User: The target is the HTH merR-type domain-containing protein, possibly shown here as one domain of it.
Target sequence: MRIGELAKATGATTRALRFYEERGLLSAARAVNGYRIYDERAIRRVVNIRYLLDAGLTLEDIEHFSACLDGDLPNSPPSEAGLNVGRRRLSVLDERIATLARVRDELAERLAVASGDRAAITPSSC
Starting binder sequence: MTEREIKLEMIIILAEEFLENYSEEEILDKYFYFLMEYAGGDYEMEQVVMAIFEEYDRRREEED

In silico complex, binder last:
């Protein structure tokens, strides 16, 4: 199939597909006239790439996971490599939660100080 | 602003500039590849670059 057909079959844009090929995640044969030809394996790989991106992985993560892209990742028991990817994603999420908690705590402190200063000015005078 | 927040802002500005000033697919591919590399494996930055270009590409496809 040609790149446009692969894009329609998988929901990816042709730009994304060309990028996956540039990064070595996807490969195409070449027709006599030079245009790209993809097979059913390419559909599987693109579906898995998009699944992993939606699960929170970077393309850099997925490059290290390339050997697993031929499988049925959404419906398979996770491999040890897949479990390690999940653990790394949880670690990233934990860092983001901690950062947001610090931002929330800083805002709460600033509001308490502002409210306390305003209250102290008014009631103390009385 | 943090270094990370500055980098994200630059990604957004550059992506919008590239898409406003160029329409050739091969040129836009090169800029997309550059911005993905510049994101450096940061999930949020990669997602922002992909989302901006995907929205542009889908709008162009709908016009055709």
């Amino acid at each position: 199939m040609r790149i446009g057909e692969l894009a329609k079959a998988t929901g990816a844009t042709t730009r994304a597909l060309r990028f996956y090929e540039e990064r070595g995640l996807l490969s195409a044969a070449r027709a006599v006239n030079g245009y790209r030809i993809y097979d059913e394996r390419a559909i599987r790989r693109v579906v898995n790439i998009r699944y992993l991106l939606d699960a929170g992985l970077t393309l850099e993560d997925i490059e290290h996971f390339s050997a697993c892209l031929d499988g049925d990742l959404p419906n398979s028991p996770p491999s040890e490599a897949g479990l390690n990817v999940g653990r790394r994603r949880l670690s990233v999420l934990d860092e983001r939660i901690a950062t947001l908690a610090r931002v929330r705590d800083e805002l709460a402190e600033r509001l308490a100080v502002a409210s306390g200063d305003r209250a102290a000015i008014t009631p103390s005078s009385c | 602003m943090t270094e990370r927040e500055i980098k994200l802002e630059m990604i957004i500005i550059l992506a919008e500039e590239f898409l406003e000033n160029y329409s050739e697919e091969e040129i836009l591919d090169k800029y997309f590849y550059f911005l993905m590399e510049y994101a450096g494996g940061d999930y949020e930055m990669e997602q922002v670059v992909m989302a901006i270009f995907e929205e542009y590409d889908r709008r162009r496809e709908e016009e055709d």
Both the structures and the effects on binding are computed estimates, and no experiment has tested them. The first swap is R4I, in helix 1 of the binder. What does R4 touch, and what happens?

Advisor: In the starting design, the baseline for now, R4 sits close to the target's R96, a like-charge pairing. Even so, the swap is expected to hurt binding badly, and the baseline is unchanged. I4 makes no lasting contact with the target. Elsewhere, binder Y43 gains packing on R89 while D57 loses its packing on R15. Removing a like-charge pair might have been expected to help, so the contacts don't explain the size of the drop.

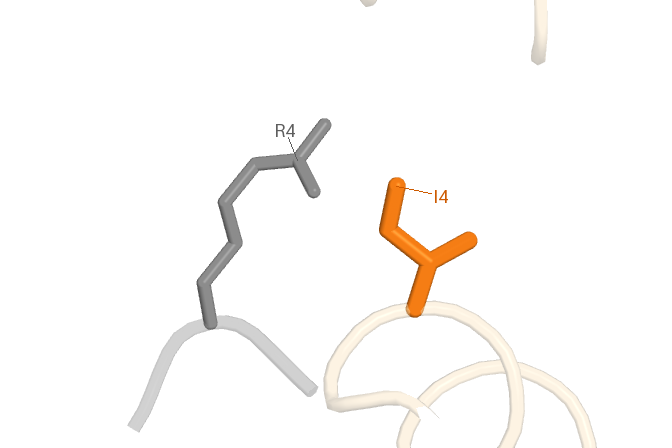
R4I, with the old side chain in gray and the new one in orange, the old binder being laid onto the new pose; no target residue is close enough to be drawn. Throughout, dashed lines are the polar contacts of just the one model drawn; the description keeps to bonds found in a majority of the models.

User: Next is G41D, in the loop between binder helices 2 and 3. What is G41 doing there?

Advisor: Very little: it only grazes the target's T58 and E60. With D41, the modelled interface improves, and this design becomes the baseline. D41 hydrogen-bonds to T58, packs on E60 and forms salt bridges with R88 and R89. It also lies near the acidic E60 and D61, which should count against it. The likely reason for the net gain is that a negative side chain now meets two arginines where glycine had no side chain to offer.

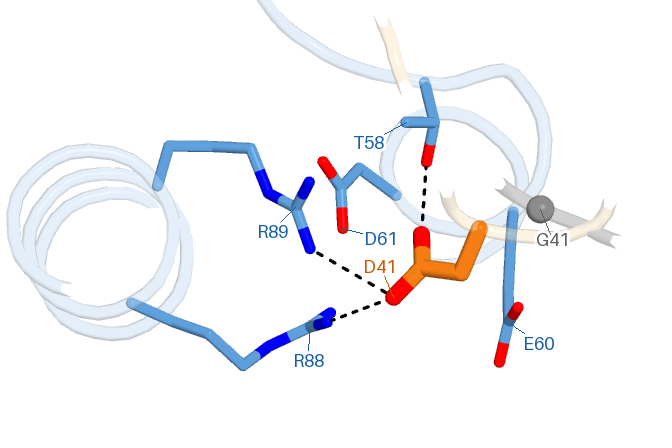
G41D beside target residues T58, E60, D61, R88 and R89.

User: Keeping D41, take four swaps together: L28R and F32Y in helix 2, E46N and Q47R in helix 3. What do the old residues contribute?

Advisor: F32 packs on the target's R15 and F19. E46 packs on T58 and hydrogen-bonds to the backbone of L59. L28 and Q47 have only marginal contact, with R15 and L53 respectively. Predicted affinity is far lower for the combination, so the baseline stays. The model gives no trustworthy placement for the new side chains, so their contacts can't be read. One possible factor is that R28 would bring positive charge towards R15, but the four effects can't be separated.

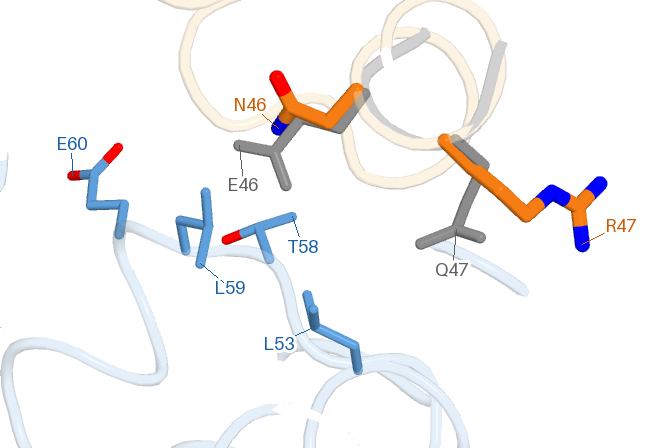
E46N and Q47R, with the variant laid onto the earlier design's pose, near target residues L53, T58, L59 and E60.

User: Now a single swap, Y43H, near the start of helix 3. What does Y43 hold on to?

Advisor: It hydrogen-bonds to the backbone of the target's L53 and packs on G56 and L57. On its own, the swap is predicted to be deleterious, though not drastically, and Y43 stays. H43 still packs on G56, but its hydrogen bond moves to the backbone of L57, and binder D29 loses its packing on R18. Histidine's smaller ring probably covers less of this surface than tyrosine's.

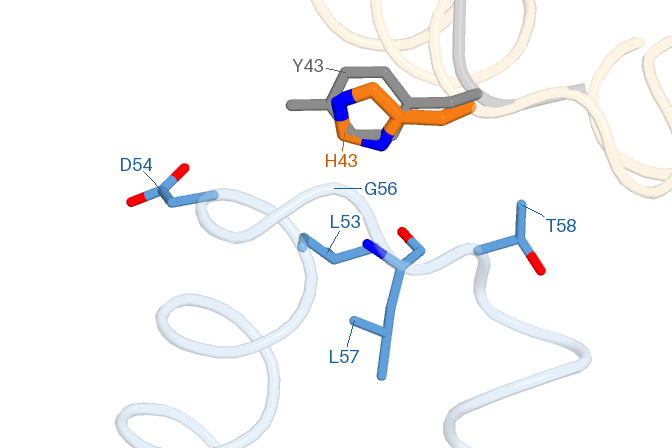
Y43H near target residues L53, D54, G56, L57 and T58.

User: What about a larger ring there, as part of a set: R4G, E25D, F32L and Y43W?

Advisor: In the baseline, R4 packs on the target's R96 despite the like charge, and E25 forms salt bridges with R15 and R18. F32 packs on R15 and F19, and Y43 has the L53, G56 and L57 contacts just described. The four-swap design is far inferior by the score and is dropped. Its pose is too uncertain to show what replaces those contacts. Several established contacts are disturbed at once, so this is no clean test of tryptophan at 43.

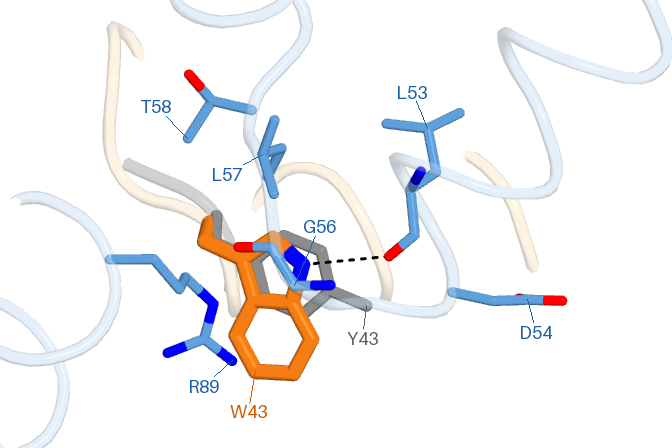
Y43W near target residues L53, D54, G56, L57, T58 and R89.

User: Then E44W alone, one position further along helix 3. Is E44 well engaged?

Advisor: Only lightly: in the current baseline it just reaches the target's R96. Still, the modelled interface deteriorates sharply with W44, and E44 is retained. The tryptophan finds no stable partner on the target, and the binder's whole pose shifts. A plausible reading is that a large, uncharged side chain is a poor replacement for an acid near an arginine.

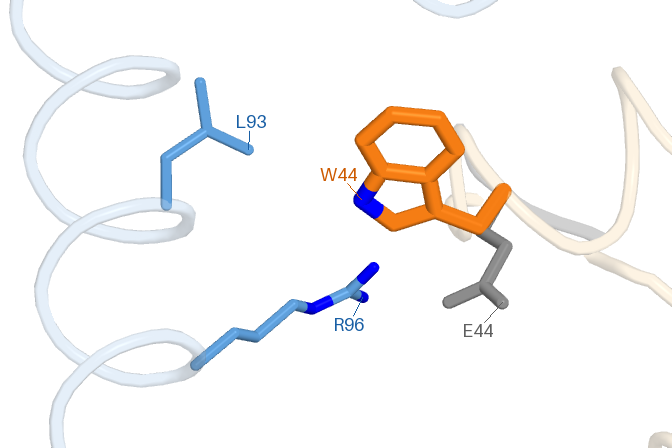
E44W near target residues L93 and R96.

User: Another group of four: R4E in helix 1, with F32L, Y33F and Y38L in helix 2. What is at stake?

Advisor: R4 packs on the target's R96, and F32 on R15 and F19. Y33 packs on F19 and E22 and hydrogen-bonds to the backbone of R18, whereas Y38 has no steady contact. Together the swaps are expected to hurt a great deal, so none is carried forward. The new contacts can't be read with confidence. Y33F does remove a hydroxyl, and with it the side chain's means of hydrogen bonding, but its share of the loss is unknown.

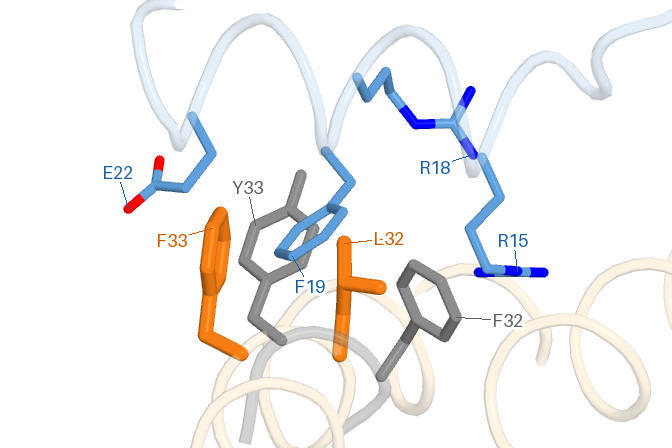
Y33F and F32L, with the variant laid onto the earlier design's pose, near target residues R15, R18, F19 and E22.

User: Does Y33V, made alone, say more about that position?

Advisor: It does. Y33 starts with the same contacts: F19, E22 and the backbone of R18. By the predictions, V33 is neutral, neither gaining nor losing noticeably, and the baseline keeps Y33. The valine still packs on F19 but gives up the E22 contact and the hydrogen bond, and binder D29 no longer packs on R18. Perhaps the greasy contact with F19 is the part that matters most here.

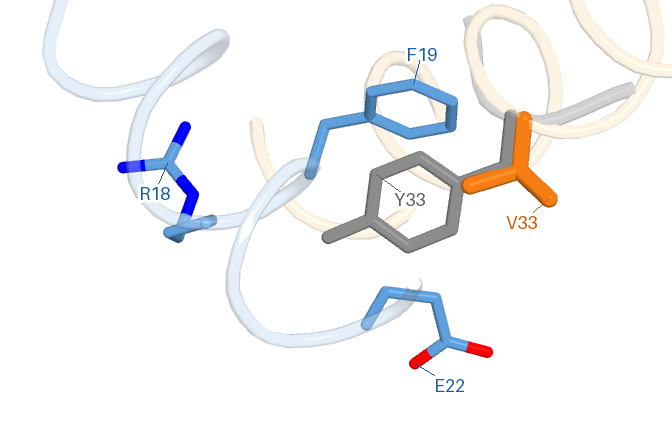
Y33V near target residues R18, F19 and E22.

User: Now E25D in helix 2 together with Y43H, E46Q and Q47M in helix 3. What do these four do in the baseline?

Advisor: E25 bridges to the target's R15 and R18. Y43 packs on G56 and L57 and hydrogen-bonds to the backbone of L53. E46 packs on T58 and bonds to the backbone of L59, while Q47 only brushes L53. As a set, the swaps are predicted to be beneficial, and all four join D41 in the new baseline. D25 keeps the R15 salt bridge but not the R18 one. H43 keeps all of Y43's contacts this time, Q46 adds packing on L59 and a hydrogen bond to E60, and M47 packs on L53. Y33 loses its bond to the backbone of R18. Replacing an acid with a neutral amide beside E60 may help, as may a greasier residue against L53. Y43H scored worse alone, so the gain belongs to the set.

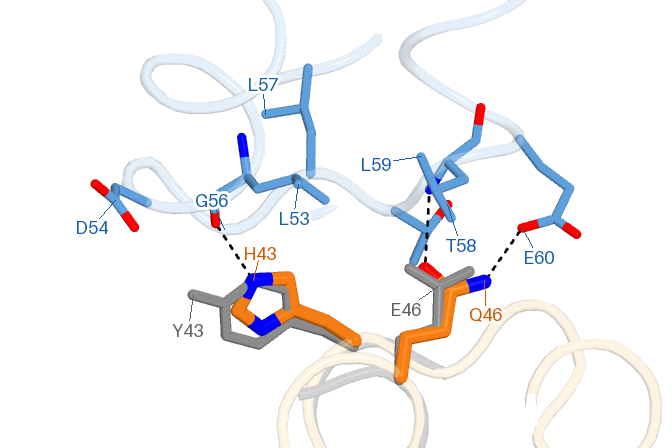
Y43H and E46Q near target residues L53, D54, G56, L57, T58, L59 and E60.

User: From that baseline, try M36L, D41I, M50A and D57L. What would be given up?

Advisor: M36 packs on the target's F19, and M50 on L53 and L59. D41 hydrogen-bonds to T58, packs on T58 and E60, and bridges to R89, with E60 and D61 as like-charged neighbors. D57 forms a salt bridge with R15. Predicted affinity falls steeply, and the baseline holds. No reliable new contacts emerge from the model. The set removes two acids that face arginines, a likely part of the cost, though the swaps aren't tested separately here.

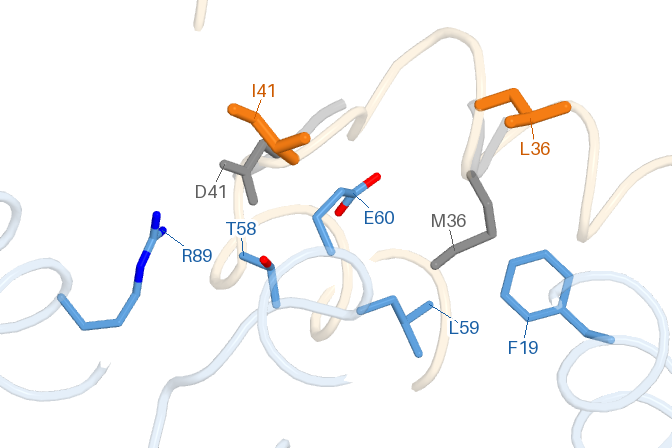
D41I and M36L, with the variant laid onto the earlier design's pose, near target residues F19, T58, L59, E60 and R89.

User: And Y33E with E54Q, D57S and R58K?

Advisor: Y33 packs on the target's F19 and E22, E54 packs on T13, D57 bridges to R15, and R58 hydrogen-bonds to the backbone of G11. The combination is far worse by the score, and the baseline is kept. Its placement is too uncertain to list new contacts. E33 would put a charge against F19 and next to the acidic E22, which could plausibly contribute, but the blame can't be divided among the four.

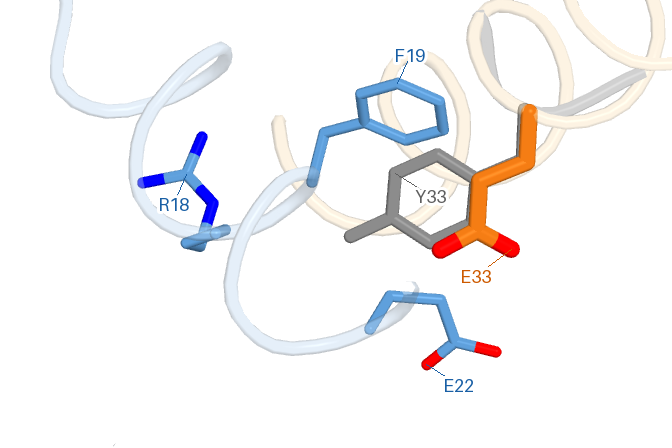
Y33E, with the variant laid onto the earlier design's pose, near target residues R18, F19 and E22.

User: M50Y next, a single swap in helix 3. M50 touches L53 and L59, correct?

Advisor: Yes, it packs on both of those target leucines. With tyrosine, the modelled interface deteriorates, a clear loss but not an extreme one, and M50 stays. Y50 packs on the target's Y20 instead, and binder D41 loses its packing on E60. The bulkier aromatic side chain probably doesn't fit the space methionine fills between the leucines.

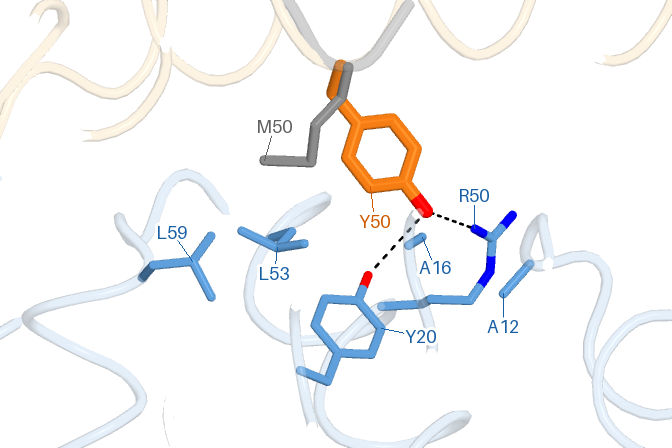
M50Y near target residues A12, A16, Y20, R50, L53 and L59.

User: D57S now stands alone, near the end of helix 3. What does D57 do?

Advisor: It forms a salt bridge with the target's R15. Losing the acid is expected to hurt severely, so D57 remains. S57 still hydrogen-bonds to R15, but binder Q46 loses its packing on L59. Serine carries no charge, and a hydrogen bond alone seems a weak substitute for the salt bridge.

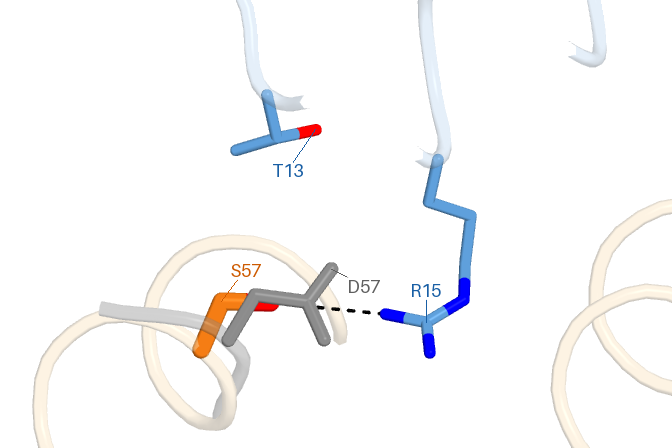
D57S near target residues T13 and R15.

User: What about its neighbor, R58H?

Advisor: R58 hydrogen-bonds to the backbone of the target's G11. The swap barely moves the prediction: it is neutral, and R58 is kept. H58 has only a faint contact with T13. The bond to G11 therefore appears to add little to predicted binding.

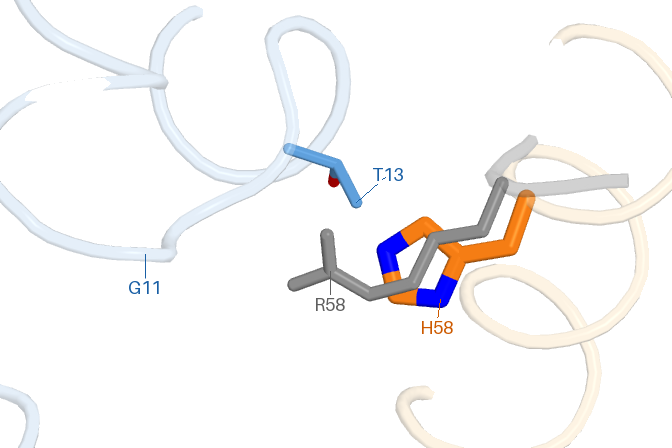
R58H near target residues G11 and T13.

User: Back in helix 2, D25N removes a charge. D25 faces R15, doesn't it?

Advisor: It does, through a salt bridge to that target arginine. The effect is again predicted to be negligible, and the baseline keeps D25. N25 hydrogen-bonds to R15 instead. Perhaps the charge is less critical here because D29 and D57 also bridge to R15.

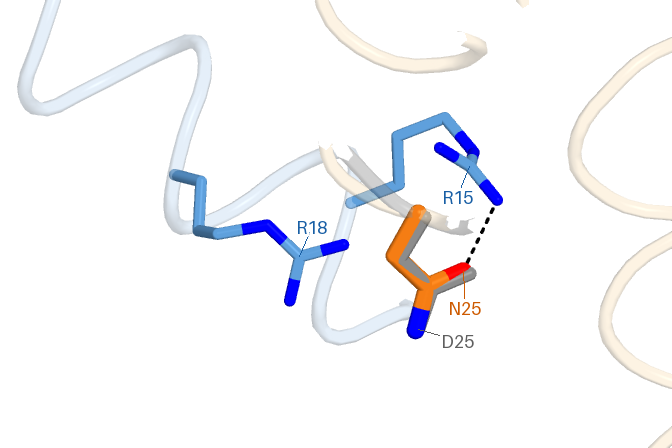
D25N near target residues R15 and R18.

User: M50 again, but with a similar greasy residue: M50L?

Advisor: M50 still packs on the target's L53 and L59. Leucine comes out level with it, and the baseline is unchanged. L50 touches L53 only lightly, while binder D57 gains packing on T13 and R58 comes near the like-charged R50. Leucine is also greasy and close to methionine in size, which may be why it is tolerated.

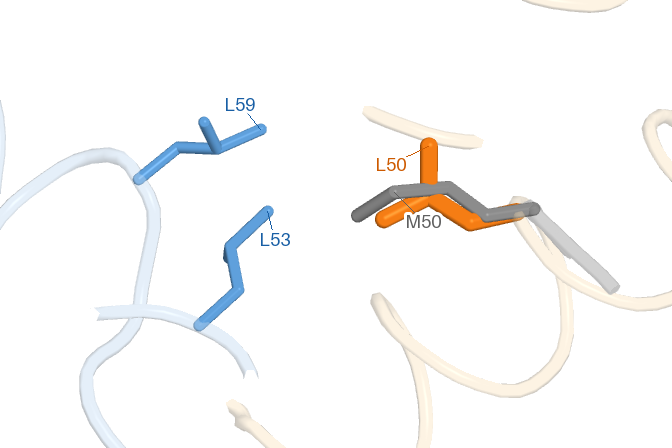
M50L near target residues L53 and L59.

User: One more group: M36W in helix 2, D41H and D42R in the loop, Q46Y in helix 3.

Advisor: M36 packs on the target's F19. D41 contacts T58 and E60 and bridges to R89, and D42 bridges to R96. Q46 packs on T58 and L59 and hydrogen-bonds to E60 and to the backbone of L59. The set is predicted to be strongly deleterious, and none of it is adopted. The model can't place the new side chains dependably. D42R would set positive charge against R96, a probable contributor, though not one that can be isolated.

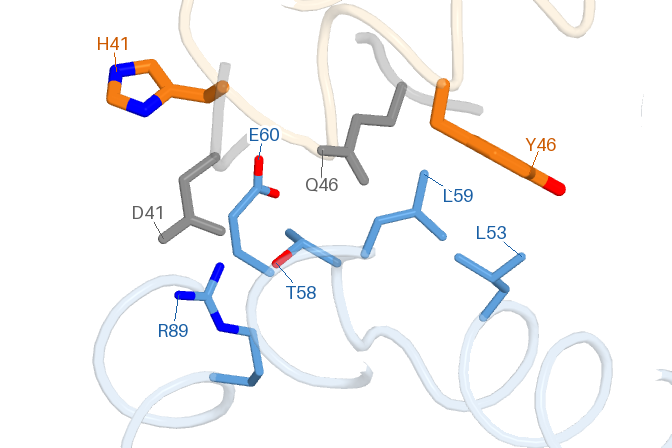
D41H and Q46Y, with the variant laid onto the earlier design's pose, near target residues L53, T58, L59, E60 and R89.

User: Does E44W fare any differently now that the surrounding residues have changed?

Advisor: E44 again reaches the target's R96 only weakly. The answer is the same as before: predicted affinity is much lower, and E44 stays. W44 finds no steady contact, although binder D57 gains packing on T13. The large side chain seems unsuited to this spot in either background.

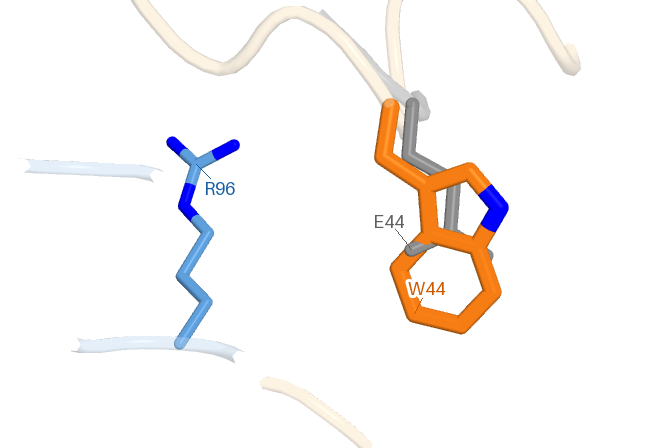
E44W near target residue R96.

User: Which design is best overall?

Advisor: The baseline carrying G41D, E25D, Y43H, E46Q and Q47M, which is predicted to be better than the starting design.
Best design: MTEREIKLEMIIILAEEFLENYSEDEILDKYFYFLMEYAGDDHEMQMVVMAIFEEYDRRREEED

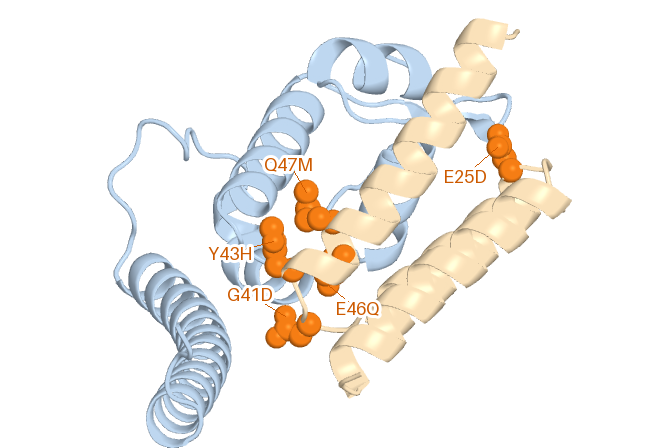
The whole complex, with the target in pale blue, the binder in pale orange, and the side chains that differ from the start as orange spheres.

User: So what does this target want from a binder?

Advisor: The predictions favor acids facing its arginines. D57, opposite R15, is the clearest case, since serine alone costs a lot. D41, near R88 and R89, helps when it replaces glycine. Position 25 is more forgiving, as asparagine does as well as aspartate. E44 should not become tryptophan, which fails in both backgrounds.

The second need is greasy contact. Position 50 should carry a medium-sized greasy side chain against L53 and L59: methionine and leucine score alike, while tyrosine is worse. Position 33 should pack on F19, where tyrosine and valine are equivalent. F32 and M36 also pack on F19, but they were changed only within groups that scored far worse, so their own importance is unproven.

Around L53 to E60, H43, Q46 and M47 work as a set with D25. Histidine at 43 is unfavorable alone in the earlier background, so it shouldn't be borrowed by itself.

R4 is best left in place, since isoleucine is much worse for reasons the contacts don't show. R58 can become histidine at no predicted cost. Above all, avoid trading acids near the arginines for greasy or positive residues, and avoid changing several contact residues at once: most such groups fare far worse, and they don't reveal which swap is responsible.